# Reading a nanobody interface on a bacterial nuclease

The target is a putative pre-16S rRNA nuclease from Gammaproteobacteria, possibly a single domain of the protein. Its site combines a helix, neighbouring strands and several loops.

Target sequence: MPDTPDPERTSGTLLGFDFGTRKIGVAVGQTLTGTATPLETLELVNHKPDWVRIEQLINEWQPQALVVGLPLDVDDSETDATQPALRFSRQLEGRFHLTVHLADERFTSFEARDRLGHRAKRLEDYDAVAAKLILETWFNER

Starting nanobody: EVQLVESGGGVVQPGGSLRLSCVASRITRRILLMAWYRQTPGNQRDWLATIDSSGDADYADSVKGRFTVSRDNAKNTVYLQMNSLRPEDTALYYCRDNSGPYWGQGTLVTVSS

Here is the predicted structure of the unmutated complex.
């Protein structure tokens, strides 16, 4: 039987990204357990992602695929963050040749994001926790 | 949910050209990022190109300069123009909506003399 694409499945380890123009949150997740853990927050220098660090994370975790949060307004319109997130997604795919999934951030619980806002001063890795939520949203849509 | 159908594959001689189409239907959300892949028997899928809603695109080194991806948002269609085809381009070609986990059934391209 020839290898055919499996259109319904991504399995194994995933890295999730909460892309921003100043900071990128990173988390790791496992499809089998549906769980995710925040890893770190990366800073951009001169509007450029830290591609060296991203490569190190990909080499360390060996993800089968990547997930990027897609910021959209509640009416499905783009925000100022939408096009930069799309560009980041293309760069990930082109640099690492991994499948990139877009996770709609609007399906992340408003209550969960609100709780992150209340705890922001207590959390060093707010953006990494947001990336965890992005992965959890991806798992729940499956 | 979104349904993707590839077409335009066929048999062509080396040096020839083909234009593949990927038509999206049953659209309930904007399709912001579309990609083309190909696969030969016994091998992993190879990424070829990705195009976003603004029309910006990236290409794999193996096809850069020979393949061009474009899209017609009014028709919800993405195209892959393949020029200067070589026997090693023989493969099953797939399009993909990066928002969903699904792949189409693909369209076969055969490059042979």
């Amino acid at each position: 039987m020839p290898d055919t694409p499996d259109p319904e499945r991504t399995s194994g380890t995933l890295l999730g990204f909460d892309f921003g123009t100043r900071k990128i949150g990173v988390a790791v997740g496992q499809t089998l357990t549906g769980t995710a853990t925040p890893l770190e927050t990366l800073e951009l220098v001169n509007h450029k992602p830290d591609w060296v660090r991203i490569e190190q994370l990909i080499n360390e975790w060996q993800p089968q695929a990547l997930v990027v949060g897609l910021p959209l307004d509640v009416d499905d319109s783009e925000t100022d963050a939408t096009q930069p997130a799309l560009r980041f997604s293309r760069q990930l795919e082109g640099r690492f040749h991994l499948t990139v999934h877009l996770a709609d951030e609007r399906f992340t619980s408003f209550e969960a994001r609100d709780r992150l806002g209340h705890r922001a001063k207590r959390l060093e890795d707010y953006d990494a926790v947001a990336a965890k939520l992005i992965l959890e949203t991806w798992f729940n849509e499956r | 949910e979104v349904q993707l159908v590839e077409s335009g594959g066929g048999v062509v001689q080396p040096g020839g050209s083909l234009r593949l189409s990927c038509v999206a239907s049953r659209i309930t959300r904007r399709i912001l990022l579309m990609a083309w892949y190909r696969q030969t028997p016994g091998n992993q899928r190879d990424w070829l190109a990705t195009i976003d809603s603004s029309g910006d695109a990236d290409y794999a080194d193996s096809v850069k300069g020979r393949f061009t991806v474009s899209r017609d948002n009014a028709k919800n269609t993405v195209y892959l123009q393949m020029n200067s085809l070589r026997p090693e381009d023989t493969a099953l070609y797939y399009c993909r909506d990066n928002s969903g986990p699904y792949w189409g059934q693909g369209t076969l391209v055969t490059v042979s003399s």

Numbering is sequential along each chain and follows no antibody scheme. Every structure and outcome here is a computed prediction, untested by experiment.

Initially, the binder's CDR2 loop faces the target helix bearing Gln83, Leu86 and Arg90, while CDR3 meets the strand at Val100 to Leu102. Each variant is built on the best design so far, the incumbent, and compared with it. Mutations always name binder residues.

## CDR2 and the helix

Does Ser53Asp make a better binder than the incumbent?

Prediction: No, a poorer one. Ser53 hydrogen-bonds to the target's Gln83, whereas the aspartate variant cannot be placed reliably. A negative charge may be unwelcome so near the target's Glu78.

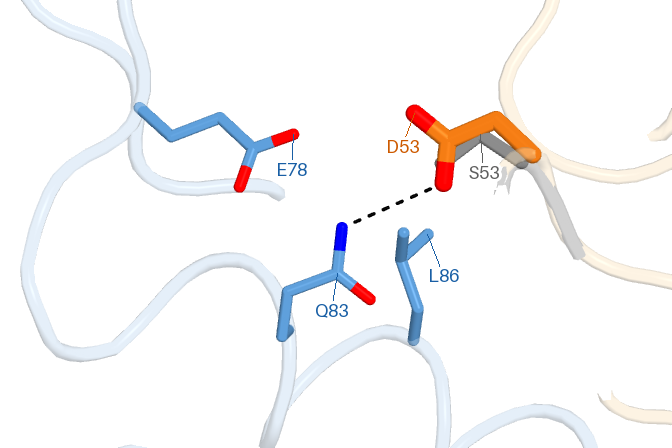
Ser53Asp beside the target's Glu78, Gln83 and Leu86, with the old side chain gray, the new one orange and target residues blue. In every panel, a dashed line is a polar contact in that particular model; the discussion ignores those that don't recur across predictions.

Does Asp52Glu compromise recognition of the target?

Prediction: Yes, recognition suffers. Asp52 lies against the target's Leu86 and forms a salt bridge with Arg90. Glutamate keeps the charge, yet no dependable pose emerges, suggesting that side-chain length matters here.

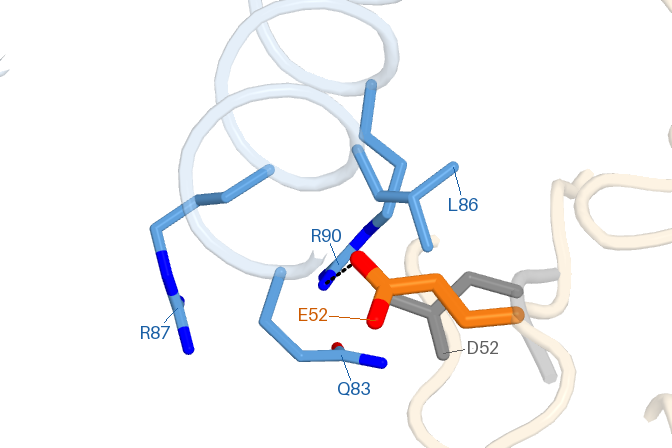
Asp52Glu with the target's Gln83, Leu86, Arg87 and Arg90.

## CDR1 and CDR3 along the strands and loops

Does Leu32Tyr impair binding?

Prediction: No, it improves binding. Leu32 touches the target's Leu70 and Leu86. Tyrosine keeps both, extends to Leu72 and Glu78, and hydrogen-bonds to the backbone of Asp76. A ring with a polar tip seems suited to this hydrophobic patch with its polar border. This variant becomes the incumbent.

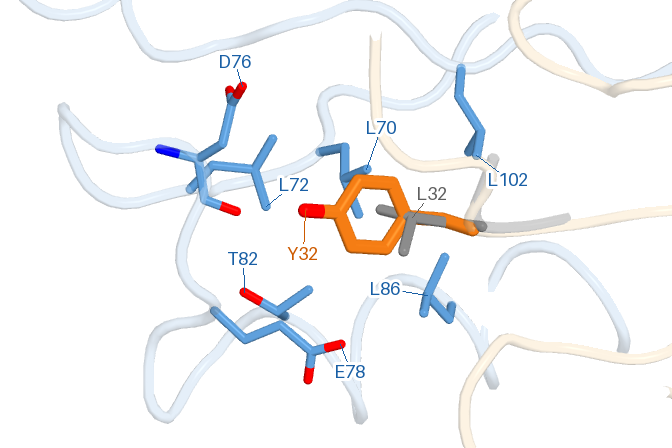
Leu32Tyr among the target's Leu70, Leu72, Asp76, Glu78 and Leu86.

Do Leu33Trp and Asn98Met together give a better binder?

Prediction: No, a far poorer one. In the incumbent, Leu33 nestles against the target's Leu86, Arg90 and Leu102, while Asn98 hydrogen-bonds to Glu93 and the strand backbone. The variant has no convincing pose. Tryptophan may crowd the interface, and methionine lacks asparagine's polar amide, but their effects cannot be separated.

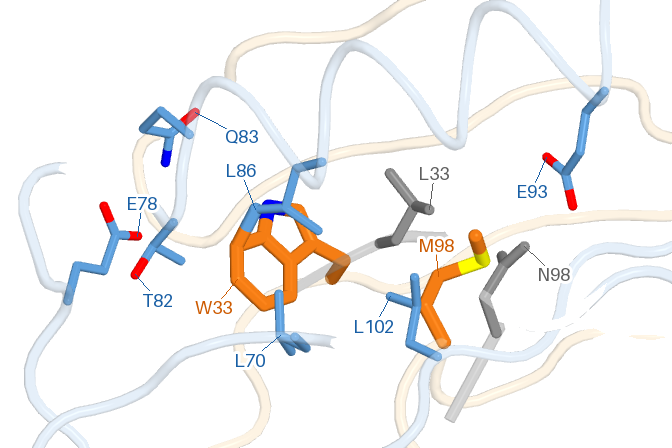
Leu33Trp and Asn98Met near the target's Leu86, Glu93 and Leu102.

Does Pro101Glu compromise recognition?

Prediction: No, recognition improves. Proline only grazes the target's Asp6 and Arg142. Glutamate forms salt bridges with Arg9 and Arg142, hydrogen-bonds to Thr10, and rests against His101 and Trp138. An acid apparently complements this basic corner, and the mutation is carried forward.

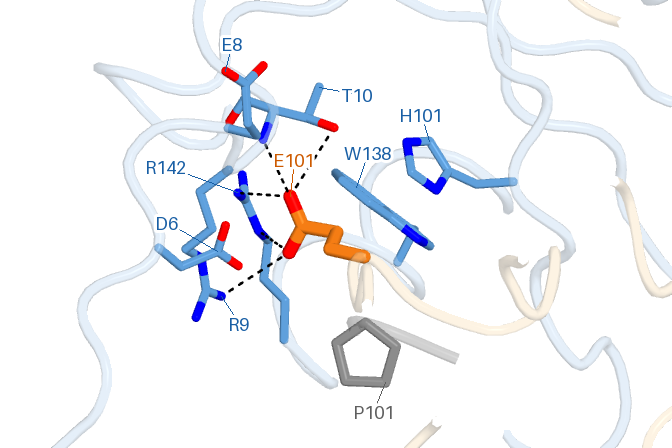
Pro101Glu with the target's Arg9, Thr10, His101, Trp138 and Arg142.

Does Tyr32Asn impair binding?

Prediction: Yes, binding is impaired. Of tyrosine's contacts, asparagine retains only the target's Leu70. The binder's Arg30 picks up Leu72, Asp76 and Glu78, but that seems a poor substitute for a ring covering the leucines.

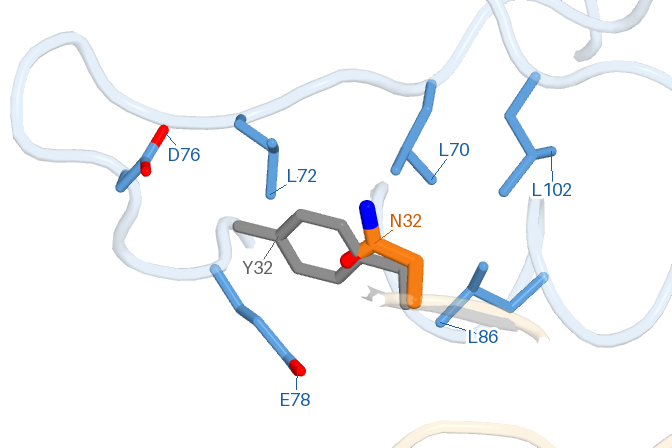
Tyr32Asn among the target's Leu70, Leu72, Asp76, Glu78 and Leu86.

Is the Arg29Lys variant a better binder?

Prediction: No, the two are on par. Arg29 scarcely reaches the target's Asp104 in this incumbent, and lysine finds no lasting partner, although the binder's Arg30 gains a salt bridge with Glu78. The swap preserves charge and has little contact to lose. The incumbent stays.

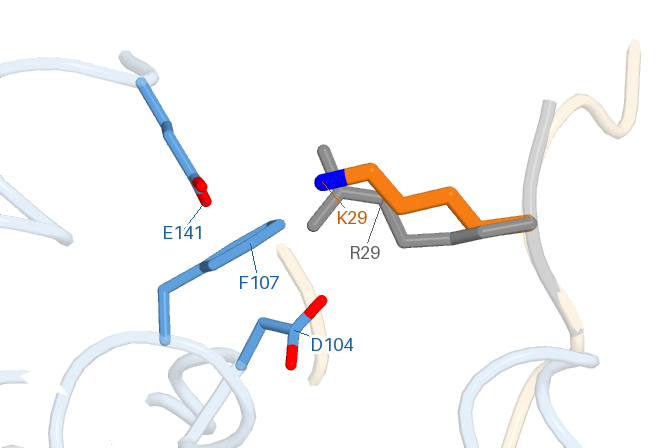
Arg29Lys near the target's Asp104, Phe107 and Glu141.

Do Arg29Thr and Asn98Thr compromise recognition?

Prediction: Yes, severely. Arg29 has little direct contact, but Asn98 hydrogen-bonds to the target backbone at Val100 and Leu102. With both replaced, the binder's placement becomes uncertain. A branched threonine could disturb that strand pairing, though losing the charge at 29 may also matter.

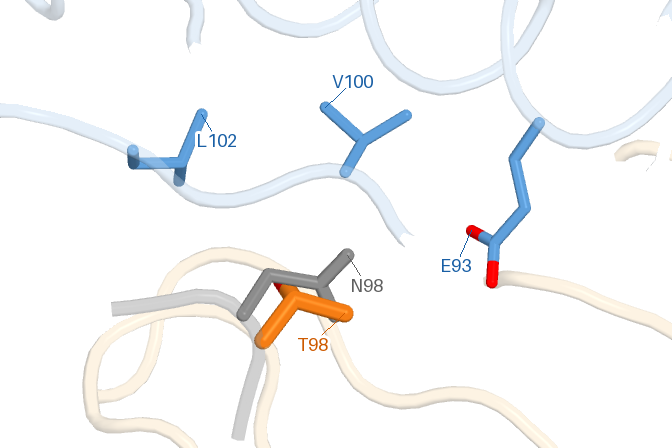
Asn98Thr with the target's Glu93, Val100 and Leu102.

## Around the target's Arg90 and Leu102

Does Asp58Glu impair binding?

Prediction: Yes, greatly. Asp58 presses against the target's Arg90 and forms a salt bridge with it, while the glutamate variant yields no trustworthy pose. As at position 52, the longer acid may fit less well.

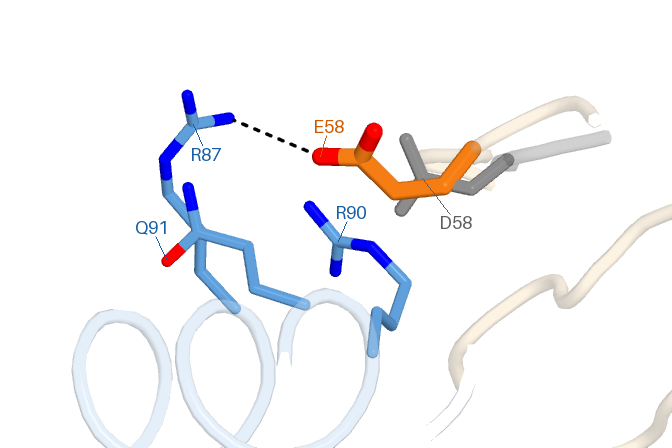
Asp58Glu with the target's Arg87, Arg90 and Gln91.

Do Asn98His and Ser99Arg make a better binder?

Prediction: Yes, they do. His98 keeps the main-chain hydrogen bond with the target's Leu102. It gives up asparagine's bond to the Val100 backbone, but packs against Val100 and Glu93 and hydrogen-bonds to the latter.

Where Ser99 only brushed the target's Leu102, Arg99 lies along Leu70 and Leu102 and forms salt bridges with Asp76 and Asp104, though it also approaches the like-charged Arg106. Either mutation could supply the gain, and both enter the incumbent.

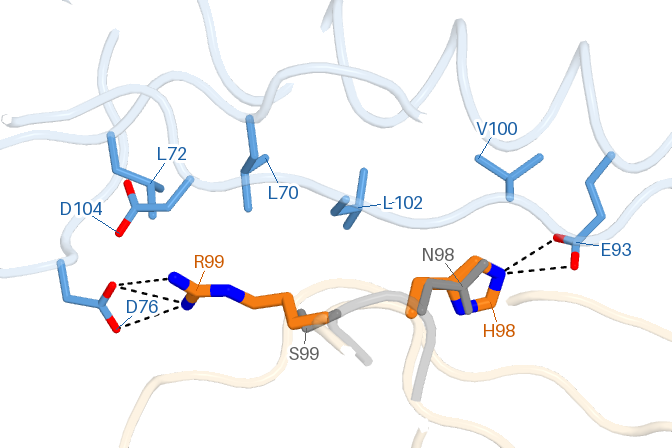
Asn98His and Ser99Arg with the target's Leu70, Asp76, Glu93, Val100, Leu102 and Asp104.

Does Asp58Glu compromise recognition in this new background?

Prediction: Yes, though less severely than before. Glutamate preserves the packing and salt bridge with the target's Arg90. However, the binder's Leu33 loses contact with Leu86 and Arg90, and its Glu101 loses Trp138. Accommodating the extra methylene may loosen the fit elsewhere.

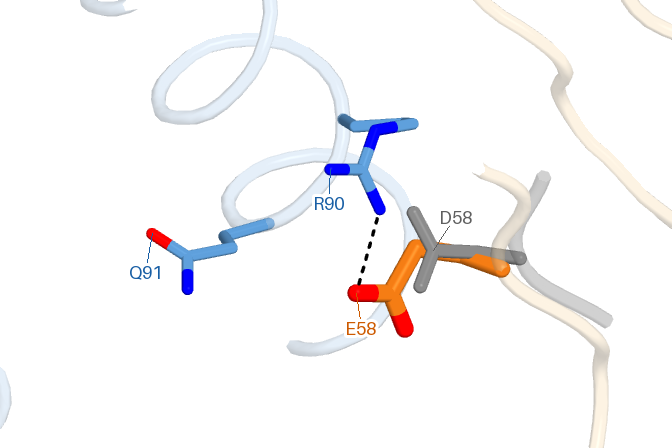
Asp58Glu beside the target's Arg90 and Gln91.

Does Leu33Tyr impair binding?

Prediction: Yes, heavily. Leucine sits among the target's Leu86, Arg90 and Leu102, and with tyrosine no credible complex emerges. This space may not admit an aromatic ring, which would also fit the earlier tryptophan variant.

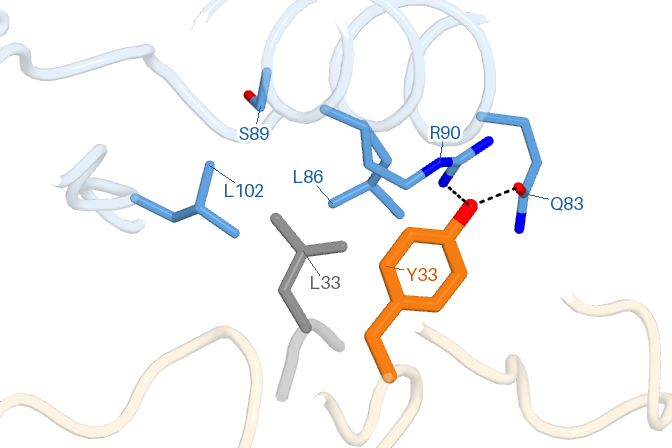
Leu33Tyr among the target's Leu86, Ser89, Arg90 and Leu102.

Is the Leu33Ile variant a better binder?

Prediction: No, it is much poorer. Isoleucine matches leucine in size and hydrophobicity, yet the pose is again unreliable. It branches closer to the backbone, so the space between the target's Leu86, Arg90 and Leu102 probably selects for shape as well as size.

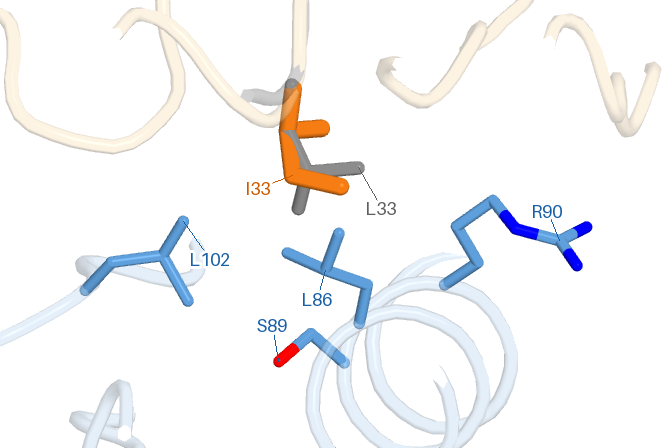
Leu33Ile, laid onto the incumbent's pose, with the target's Leu86, Ser89, Arg90 and Leu102.

## The acidic loop and the helix face

Do Tyr32Phe and Arg99Asp compromise recognition?

Prediction: Yes, badly. Phenylalanine still meets the target's Leu70, Leu72 and Leu86, but loses Glu78 and the hydrogen bond to Asp76. Asp99 abandons arginine's salt bridges with Asp76 and Asp104 and pairs with Arg142 as the binder shifts. The missing hydroxyl, repulsion from the target's acids, or both could be responsible.

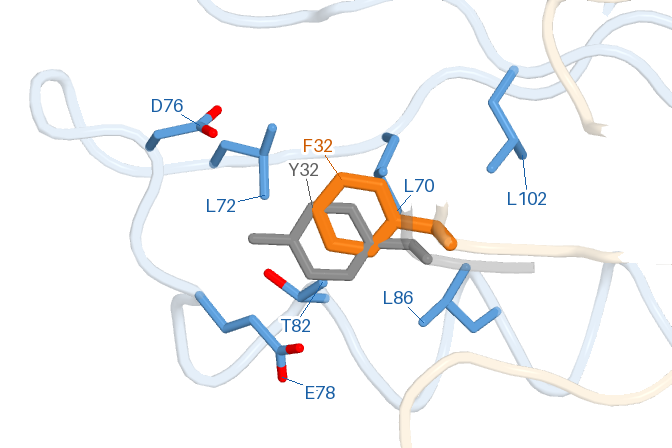
Tyr32Phe among the target's Leu70, Leu72, Asp76, Glu78 and Leu86.

Does Arg29Leu impair binding?

Prediction: Yes, sharply. Arg29 merely skims the target's Asp76 and Glu141, yet the leucine variant has no well-defined pose. Direct contacts do not explain this. A positive or polar side chain may help through longer-range attraction or the conformation of CDR1.

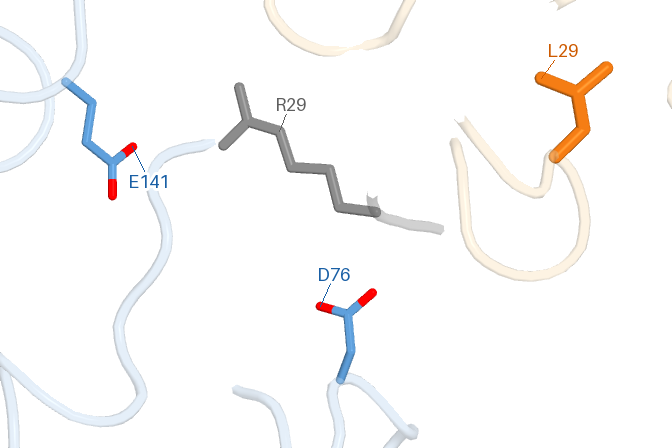
Arg29Leu, laid onto the incumbent's pose, near the target's Asp76 and Glu141.

Do Asp58Tyr and Gly100Ser make a better binder?

Prediction: No, a considerably poorer one, with no reliable placement. Tyrosine cannot supply Asp58's salt bridge to the target's Arg90. Gly100 has only slight contact with the target's His101, but serine could restrict the CDR3 backbone, so neither mutation can be singled out.

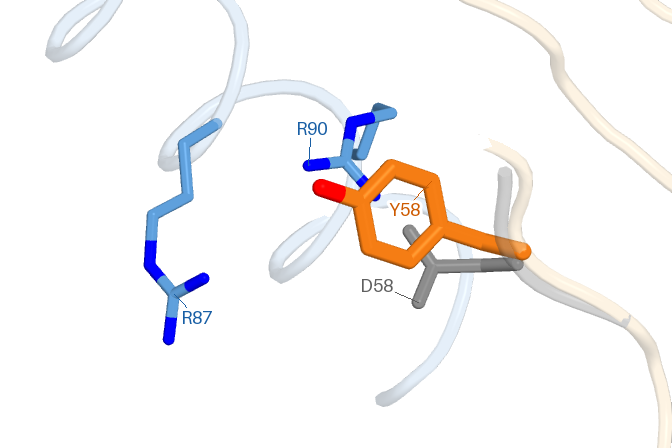
Asp58Tyr, laid onto the incumbent's pose, with the target's Arg87 and Arg90.

Do Asp52Tyr and Asp56Gly compromise recognition?

Prediction: Yes, drastically. Both aspartates form salt bridges with the target's Arg90 in the incumbent, and Asp52 also touches Leu86. The variant cannot be positioned with confidence. Stripping charge from around Arg90 is a plausible cause, although tyrosine's bulk may contribute.

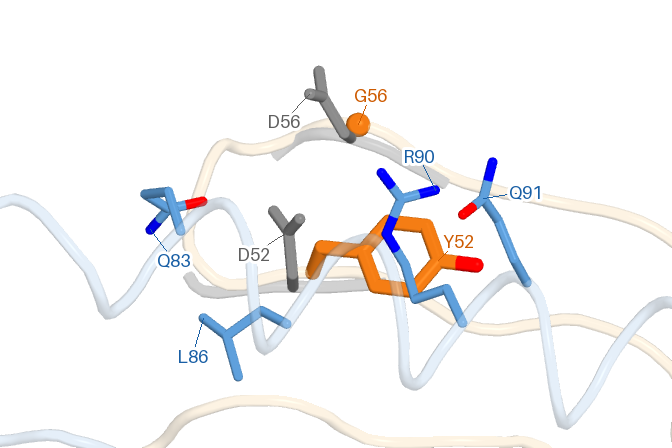
Asp52Tyr and Asp56Gly, laid onto the incumbent's pose, with the target's Gln83, Leu86, Arg90 and Gln91.

Do Arg29Lys and Arg99Gln impair binding?

Prediction: No, they improve it. Lys29 makes no steady contact, and Gln99 trades arginine's salt bridges for light touches on the target's Leu70, Leu102 and Asp104. Meanwhile, the binder's Ser54 gains a hydrogen bond to Gln83.

The contacts do not fully explain the gain, though removing the charge near the target's Arg106 may help. Arg29Lys alone was neutral in an earlier background, which hints at a role for Gln99 without proving it. Both mutations are kept.

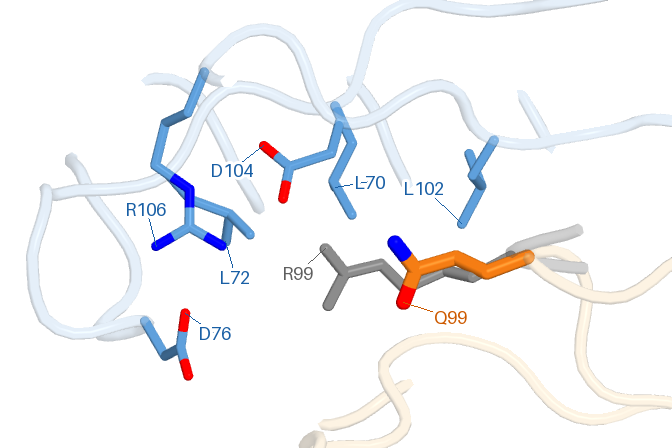
Arg99Gln with the target's Leu70, Asp76, Leu102, Asp104 and Arg106.

## The whole interface

This last variant is the best overall. It carries Arg29Lys, Leu32Tyr, Asn98His, Ser99Gln and Pro101Glu, has a confidently modelled interface, and is predicted to bind far better than the starting design.

Final nanobody: EVQLVESGGGVVQPGGSLRLSCVASRITKRIYLMAWYRQTPGNQRDWLATIDSSGDADYADSVKGRFTVSRDNAKNTVYLQMNSLRPEDTALYYCRDHQGEYWGQGTLVTVSS

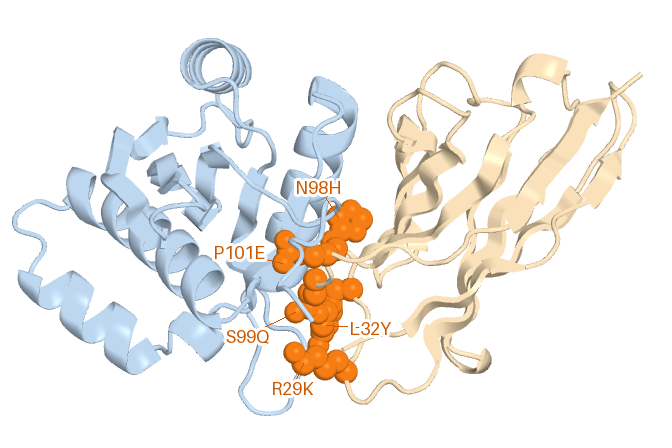
The final complex, with the target pale blue, the binder pale orange and side chains that differ from the start as orange spheres.

What does this target want from a binder? On the helix, the predictions favor short acids at binder positions 52 and 58 to meet the target's Arg90, serine at 53 near Gln83, and leucine at 33. The binder's Tyr37 and Thr50, never varied, add hydrogen bonds to the target's Glu93.

Beside the helix, they favor tyrosine at 32, covering the target's leucines and reaching the Asp76 backbone. In CDR3, they favor glutamate at 101 for the target's Arg9 and Arg142, and a residue at 98 that preserves backbone pairing with Leu102, as asparagine and histidine do. Neutral glutamine serves at 99, and either lysine or arginine at 29.

The predictions argue against lengthening the acids at 52 and 58, adding an acid at 53, putting a ring or isoleucine at 33, shrinking 32 to asparagine, or placing leucine at 29. Aspartate at 99 is also suspect, though it appears only alongside another mutation.